Designing a nanobody against Helicobacter methylated-DNA--protein-cysteine methyltransferase

The target is methylated-DNA--protein-cysteine methyltransferase from Helicobacter.

Target sequence: MKSNSSQSHWTTYQSPLGILFLEFKNGYLTQLCFQDKSAFYKEFLPHPHCCSSTPQYNALTQTLLWLESYFQGQIPSFLPPLLLGGSRFEKEVWEILLDIPYGKTMSYGQIAKHIAQSREIPKMSAQAVGMAASRNKIAIIIPCHRVIGKDGNLRGYAGGLDKKIELLKLEGILR

Starting nanobody, numbered sequentially rather than by an antibody scheme: QVQLQESGGGLVQPGGSLRLSCAASGTVVNLLYMGWYRQAPGKERELVASILGANYDRYAESVEGRFTISRDNVKNTLYLQMNSLKPEDTAMYYCRDGVRDSWGQGTQVTVSS

A model of the two together, with the target as the first chain:
Amino acid sequence: MKSNSSQSHWTTYQSPLGILFLEFKNGYLTQLCFQDKSAFYKEFLPHPHCCSSTPQYNALTQTLLWLESYFQGQIPSFLPPLLLGGSRFEKEVWEILLDIPYGKTMSYGQIAKHIAQSREIPKMSAQAVGMAASRNKIAIIIPCHRVIGKDGNLRGYAGGLDKKIELLKLEGILR
Amino acid sequence: QVQLQESGGGLVQPGGSLRLSCAASGTVVNLLYMGWYRQAPGKERELVASILGANYDRYAESVEGRFTISRDNVKNTLYLQMNSLKPEDTAMYYCRDGVRDSWGQGTQVTVSS
């Protein structure tokens, strides 16, 4: 008898900026987002030996280590196993976001120009880039909070502008 | 700290094939964000191909359909299969670890008739 083949596993992480919801599928991190006003249940209890060898536990352990390092003000030197849920264009945008260094920013227009150059086309819509960035499923690790308007306007953030402001303060971009 | 060593470059005729390898060593956790870049004389370094996470790879328009990026996490090795090579593919090819922003020293690919 076989169980359902592909199952999601969920847990929460208490960050200095609020509770994060973590979702794992097939040994990969698939979602990381702020969850205000939601009830959370730990679905995983890390066990040092037996749980470290399962795909979901390994991704959980690496994600927790990443988050601990980040919130201590360090720049993590690894990437948890990710599985990206989105269109091909969205993934292209998210890859560019990942390249934005800690403590630095890019504008939507700069990202659009990068894509246009990479694709060898005359122009790419900054609004389309903004929509793709807003659909990022893996907050913080894919750093969509590092994208701001050319005029310094924060625009928006899927977790709310208060979280974007706090992340930017953590990274020394804002005071 | 990660160290990246490219190999497999060389001289090849137009239409030929090469397979580049990039061996990663040192403190390597995984090869989840890796890429191949190239730089021809007098030009800026440009992306050739990248691989991100479990399910995303991207190619420069000029090489799409001819080149294939892949990785072997057991051997900690990144590959670039280069088919239907053209003279404009002549360049120094570099491996990059995108997480650490670390680069190899490069391997020369020369495509000439």
């Amino acid at each position: 008898m076989k169980s359902n083949s592909s199952q999601s596993h969920w847990t929460t992480y208490q960050s200095p900026l609020g509770i994060l919801f973590l979702e794992f599928k097939n040994g990969y991190l698939t979602q990381l987002c702020f969850q205000d006003k939601s009830a959370f249940y730990k679905e995983f209890l890390p066990h040092p030996h037996c749980c470290s060898s399962t795909p979901q536990y390994n991704a959980l352990t690496q994600t927790l280590l990443w988050l601990e390092s980040y919130f201590q003000g360090q720049i993590p030197s690894f990437l948890p196993p990710l599985l990206l849920g989105g269109s091909r264009f969205e993934k292209e945008v998210w890859e560019i976001l990942l390249d934005i260094p800690y403590g630095k920013t890019m504008s939507y227009g700069q990202i659009a120009k990068h894509i246009a150059q990479s694709r060898e086309i005359p122009k790419m819509s900054a609004q389309a880039v903004g929509m793709a960035a807003s659909r990022n499923k893996i907050a913080i690790i894919i750093p969509c909070h590092r994208v701001i308007g050319k005029d310094g306007n924060l625009r928006g953030y899927a977790g709310g502008l208060d979280k974007k402001i706090e992340l930017l303060k953590l990274e020394g971009i804002l005071r | 700290q990660v160290q990246l060593q490219e190999s497999g470059g060389g001289l090849v005729q137009p239409g030929g094939s090469l397979r580049l390898s990039c061996a990663a060593s040192g403190t390597v956790v995984n090869l989840l964000y890796m890429g191949w870049y190239r730089q021809a004389p007098g030009k800026e370094r440009e992306l050739v191909a990248s691989i991100l996470g479990a399910n995303y790879d991207r190619y420069a328009e000029s090489v799409e359909g001819r080149f294939t990026i892949s990785r072997d996490n057991v051997k900690n090795t990144l590959y670039l299969q280069m088919n239907s090579l053209k003279p404009e593919d002549t360049a120094m090819y570099y491996c990059r670890d995108g997480v650490r922003d670390s680069w190899g020293q490069g391997t020369q690919v020369t495509v000439s008739s």

Every structure and outcome here is a computer prediction, not a laboratory measurement.

1. Binder residue L52, in CDR2, rests against the target's L84, E95 and L98. What does the substitution L52V do? Result: The variant ranks worse, so the starting design remains the incumbent. Valine keeps L84 and E95 but loses L98, probably because it is too short. Elsewhere, binder R58 gains a hydrogen bond to target S118, and binder V99 loses contact with target L79.

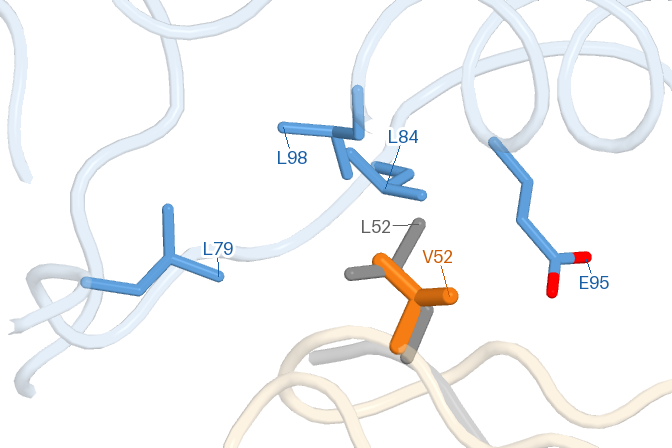
L52V, with the old side chain in gray, the new one in orange, and target residues L79, L84, E95 and L98 in blue. The close-ups each come from a single predicted structure, whose polar contacts are dashed; the description keeps to bonds found in a majority of the models.

2. The binder's G53, also in CDR2, only grazes target L82. How does G53M fare? Result: It comes out far behind in the prediction, with no reliable placement on the target. The loop may need glycine's flexibility or lack room for methionine.

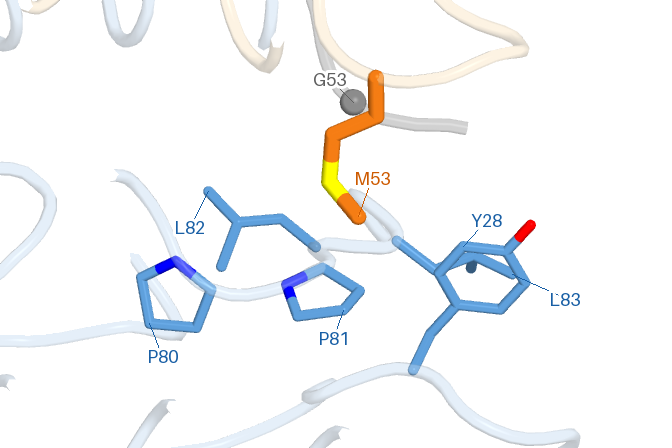
G53M overlaid on the incumbent's pose, near target Y28 and P80 to L83.

3. In CDR1, binder Y33 lies against target E95, L98 and D99 and hydrogen-bonds to D99. What follows from Y33N? Result: Predicted affinity is much lower, and the complex cannot be modelled with confidence. Asparagine can form hydrogen bonds, but is probably too short to reach L98 and D99 on this target helix.

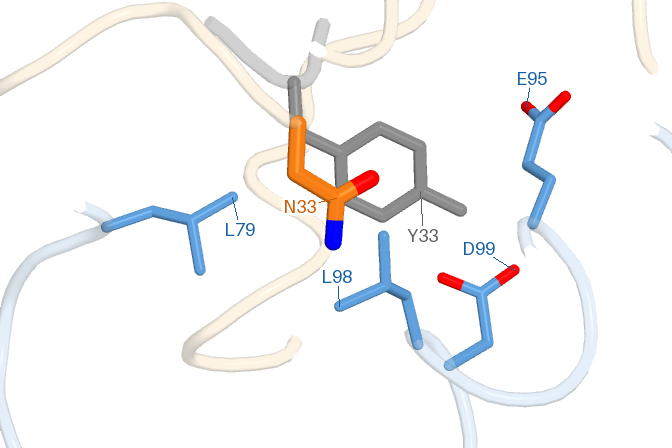
Y33N beside target L79, E95, L98 and D99.

4. The binder's V99, in CDR3, touches F78 and L79 in a target loop. What happens with V99Y? Result: The variant ranks better and becomes the incumbent. Tyrosine contacts target S77, F78, L79 and L98, and hydrogen-bonds to W66 and the backbone of P76. Binder V28 also picks up target F78, and binder L32 picks up target P80. The ring likely fills space that valine left open while carrying its hydroxyl to polar partners.

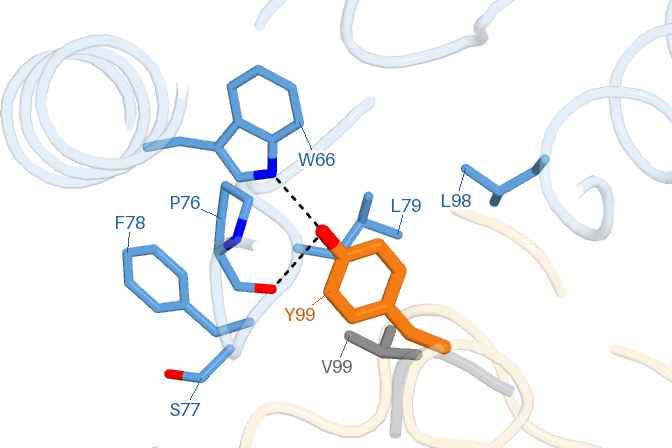
V99Y among target W66, P76, S77, F78, L79 and L98.

5. Binder N55, in CDR2, sits against target L83 and L84 and hydrogen-bonds to the L84 backbone. How does N55Y compare? Result: It underperforms the incumbent in silico. Tyrosine retains only L83, and binder Y99 loses target L98. The ring seems unable to reproduce the close backbone bond of a compact polar side chain.

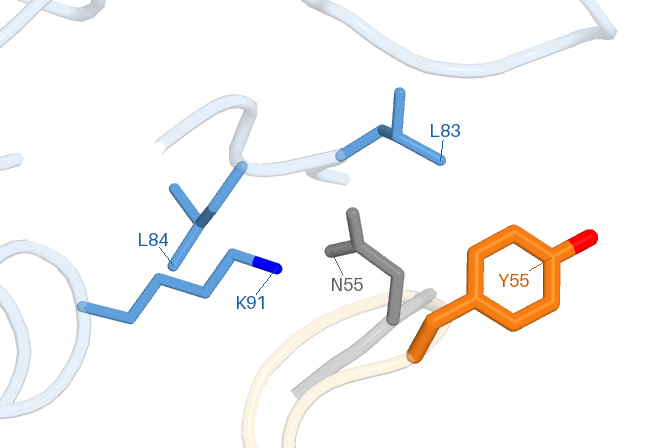
N55Y with target L83, L84 and K91.

6. In the incumbent, binder Y33 hydrogen-bonds to target E95 as well as D99, and still touches L98. What is the effect of Y33A? Result: It is predicted to diminish binding greatly, and no dependable bound structure emerges. As with asparagine, lost reach is a plausible cause, and alanine also has no polar group to offer target D99.

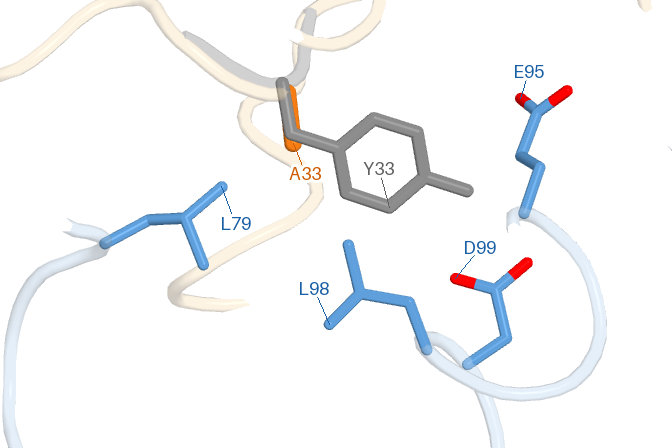
Y33A overlaid on the incumbent's pose, with target L79, E95, L98 and D99.

7. The binder's R100, in CDR3, hydrogen-bonds to the backbone of target S77. Where does R100T rank? Result: About level with the incumbent, which stays. Threonine only brushes S77, suggesting that the lost bond contributes little.

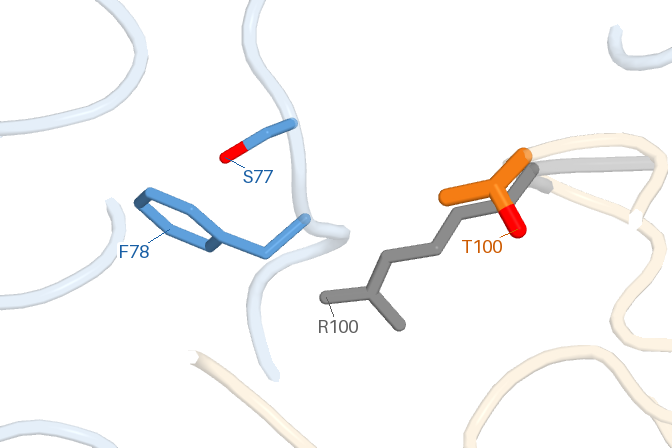
R100T next to target S77 and F78.

8. Binder R96, also in CDR3, forms a salt bridge with target D99. What does R96Y do? Result: The variant ranks far worse, and its position on the target is uncertain. Neutral tyrosine cannot replace the charge pairing, which may be an anchor for CDR3.

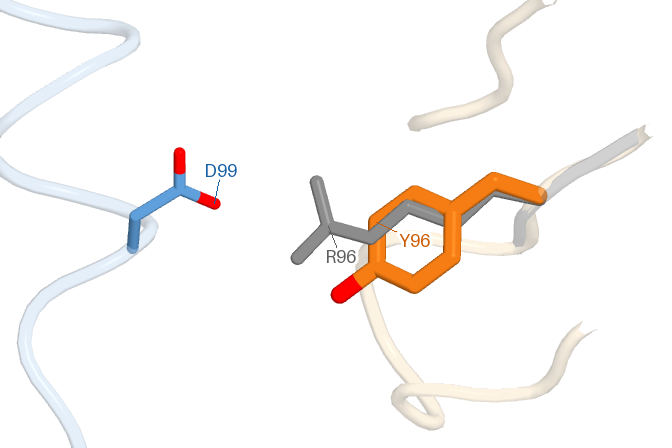
R96Y overlaid on the incumbent's pose, with target D99.

9. Binder N55 still contacts target L83 and L84 and bonds to the L84 backbone. How does N55M fare? Result: Predicted affinity is far lower, with no trustworthy model of the complex. Methionine might seem a match for the leucines, but its side chain cannot make asparagine's backbone hydrogen bond, which probably matters more.

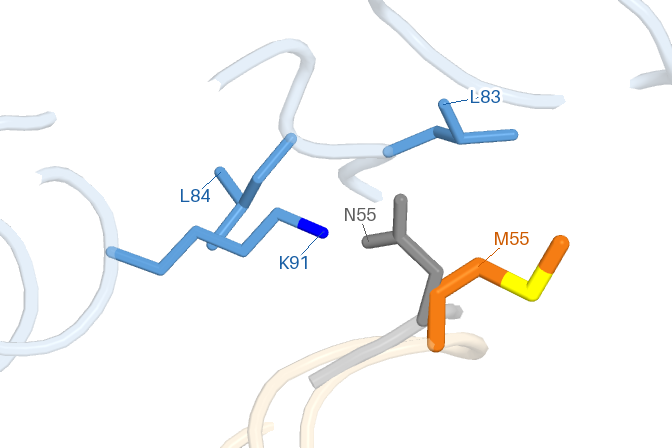
N55M overlaid on the incumbent's pose, near target L83, L84 and K91.

10. N55I puts a branched hydrocarbon in place of the same binder asparagine, beside target L83 and L84. What is the outcome? Result: It too comes out far behind in the prediction, without a convincing bound arrangement. Together with tyrosine and methionine, this suggests that hydrophobic surface cannot stand in for polar bonding here.

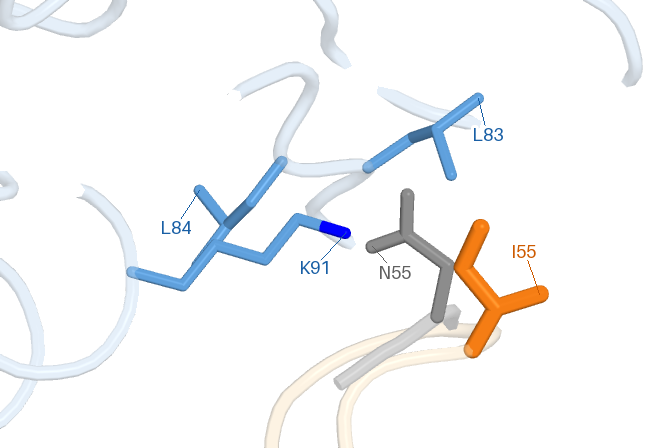
N55I beside target L83, L84 and K91.

11. N55D gives the binder a negative charge where asparagine meets target L83 and the L84 backbone. What happens? Result: It is predicted to boost binding greatly, and joins V99Y in the incumbent. Aspartate keeps the earlier contacts and adds a hydrogen bond to the backbone of target G85. It also forms a salt bridge with target K91 and bonds to that lysine through its own backbone. It likely preserves asparagine's compact fit while adding a complementary charge.

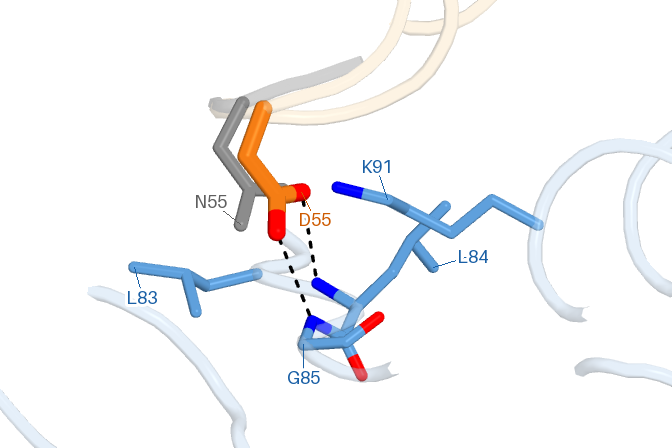
N55D with target L83, L84, G85 and K91.

12. In CDR2, binder S50 hydrogen-bonds to target E95. What does S50L change? Result: Predicted affinity is about the same, and the substitution is not kept. Leucine leans on E95 without the bond. Binder Y33 loses its contacts with E95 too, while binder N30 gains a hydrogen bond to target Q62. Either these changes offset each other or those bonds to E95 count for little.

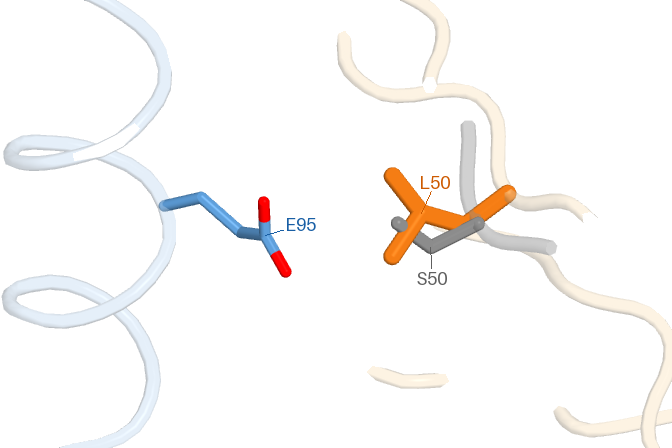
S50L next to target E95.

13. The binder's L32, in CDR1, nestles against target L79, P80 and P81. How does L32F compare? Result: The prediction is roughly a tie, so the incumbent stands. Phenylalanine holds only P81. Binder Y56 gains contact with target R88, and binder Y99 no longer rests on target P76. The contacts do not clearly explain why these losses are tolerated.

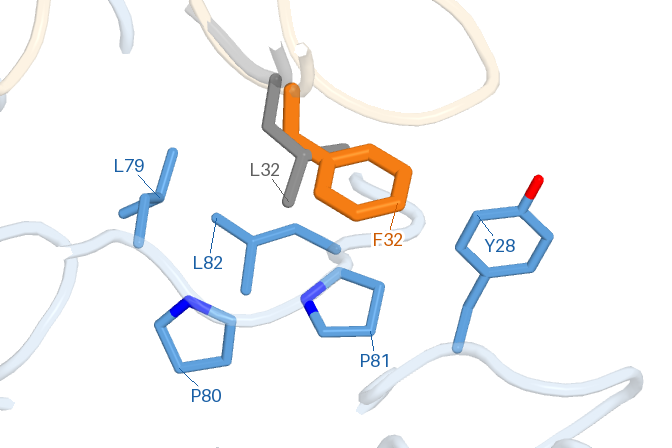
L32F among target Y28 and L79 to L82.

14. Binder Y99 lies along target P76 to L79, touches L98, and hydrogen-bonds to W66 and the P76 backbone. What follows from Y99T? Result: The variant underperforms in silico. Threonine contacts only S77 and F78, and the hydrogen bonds are gone. Similar in size to the original valine, it appears too small to span this site, despite having a hydroxyl.

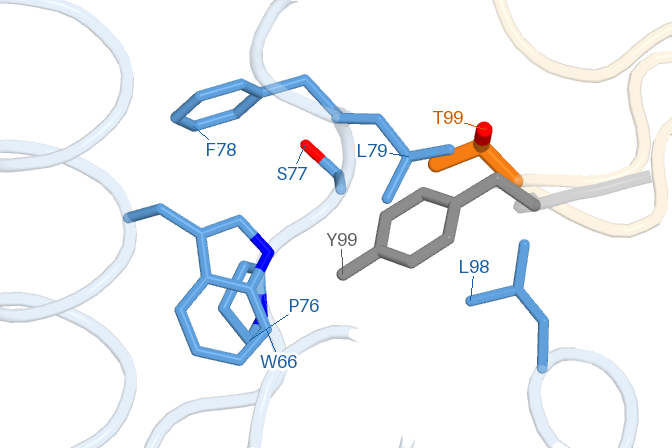
Y99T with target W66, P76, S77, F78, L79 and L98.

15. Binder R100 now touches target F78 as well as bonding to the S77 backbone. Where does R100K rank? Result: It ranks about the same, and arginine stays. Lysine keeps the bond but not the F78 contact. Since threonine also makes little difference, this position seems to depend little on charge or length.

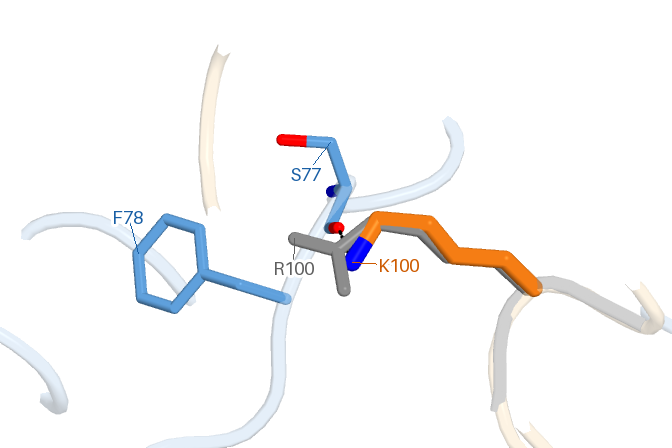
R100K beside target S77 and F78.

16. The binder's D55 touches target L83 and L84, bonds to the L84 and G85 backbones, and pairs with K91. What does D55W do? Result: Predicted affinity is sharply lower, and the binder finds no reliable position. Tryptophan removes the charge and is probably too bulky for a site that favors short polar side chains.

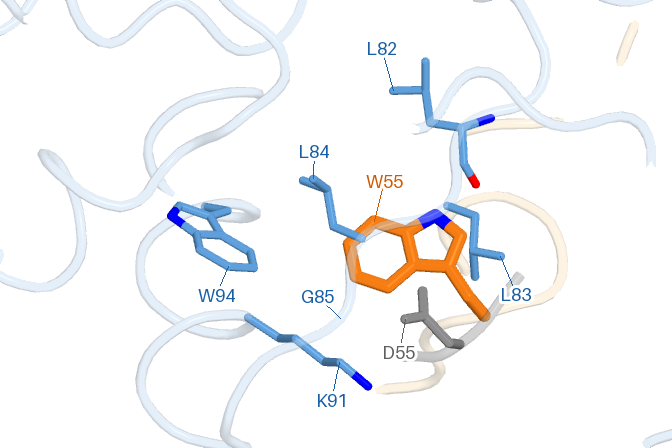
D55W among target L82 to G85, K91 and W94.

17. Binder Y33 contacts target L98 and hydrogen-bonds to E95 and D99. How does Y33K fare? Result: It comes out about even in the prediction and is not adopted. Lysine touches L98 and forms a salt bridge with D99, but gives up E95. Binder S50 loses its bond to target E95, binder R58 settles against that glutamate, and binder Y99 loses target L98. Set beside asparagine and alanine, this suggests that length and a partner for D99 matter more than an aromatic ring.

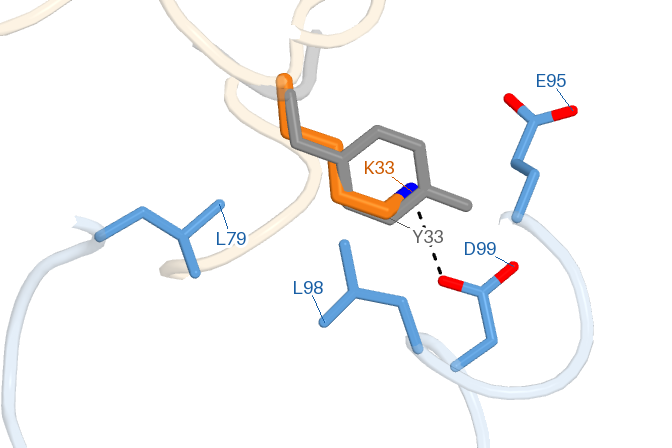
Y33K near target L79, E95, L98 and D99.

The best design overall is variant 11, which carries V99Y and N55D. It ranks far better than the starting nanobody, and its interface is predicted with confidence.

Final sequence: QVQLQESGGGLVQPGGSLRLSCAASGTVVNLLYMGWYRQAPGKERELVASILGADYDRYAESVEGRFTISRDNVKNTLYLQMNSLKPEDTAMYYCRDGYRDSWGQGTQVTVSS

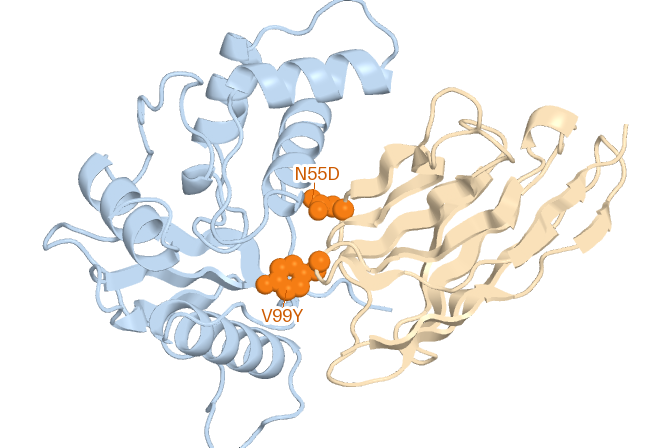
The whole final complex, with the target in pale blue, the binder in pale orange, and the substituted side chains D55 and Y99 as orange spheres.

Against this target, the predictions favor a short, polar side chain at binder position 55, best of all aspartate, which meets both the backbone of the target's L84 and G85 and the charge of K91. At binder position 99 they favor tyrosine, large enough to cover the target loop from P76 to L79 and hydrogen-bond to W66. The target's acidic D99 appears to want long partners that donate hydrogen bonds: arginine at binder position 96, and tyrosine or lysine at 33. In CDR2, glycine at 53 and leucine at 52 are preferred, though each is compared with only one alternative.

The predictions disfavor hydrophobic or aromatic residues at binder position 55, short side chains at 33 and 99, trimming L52, adding bulk at G53, and trading R96's charge for a ring. Binder positions 32, 50 and 100 tolerate the substitutions tried, but show no predicted gain from them.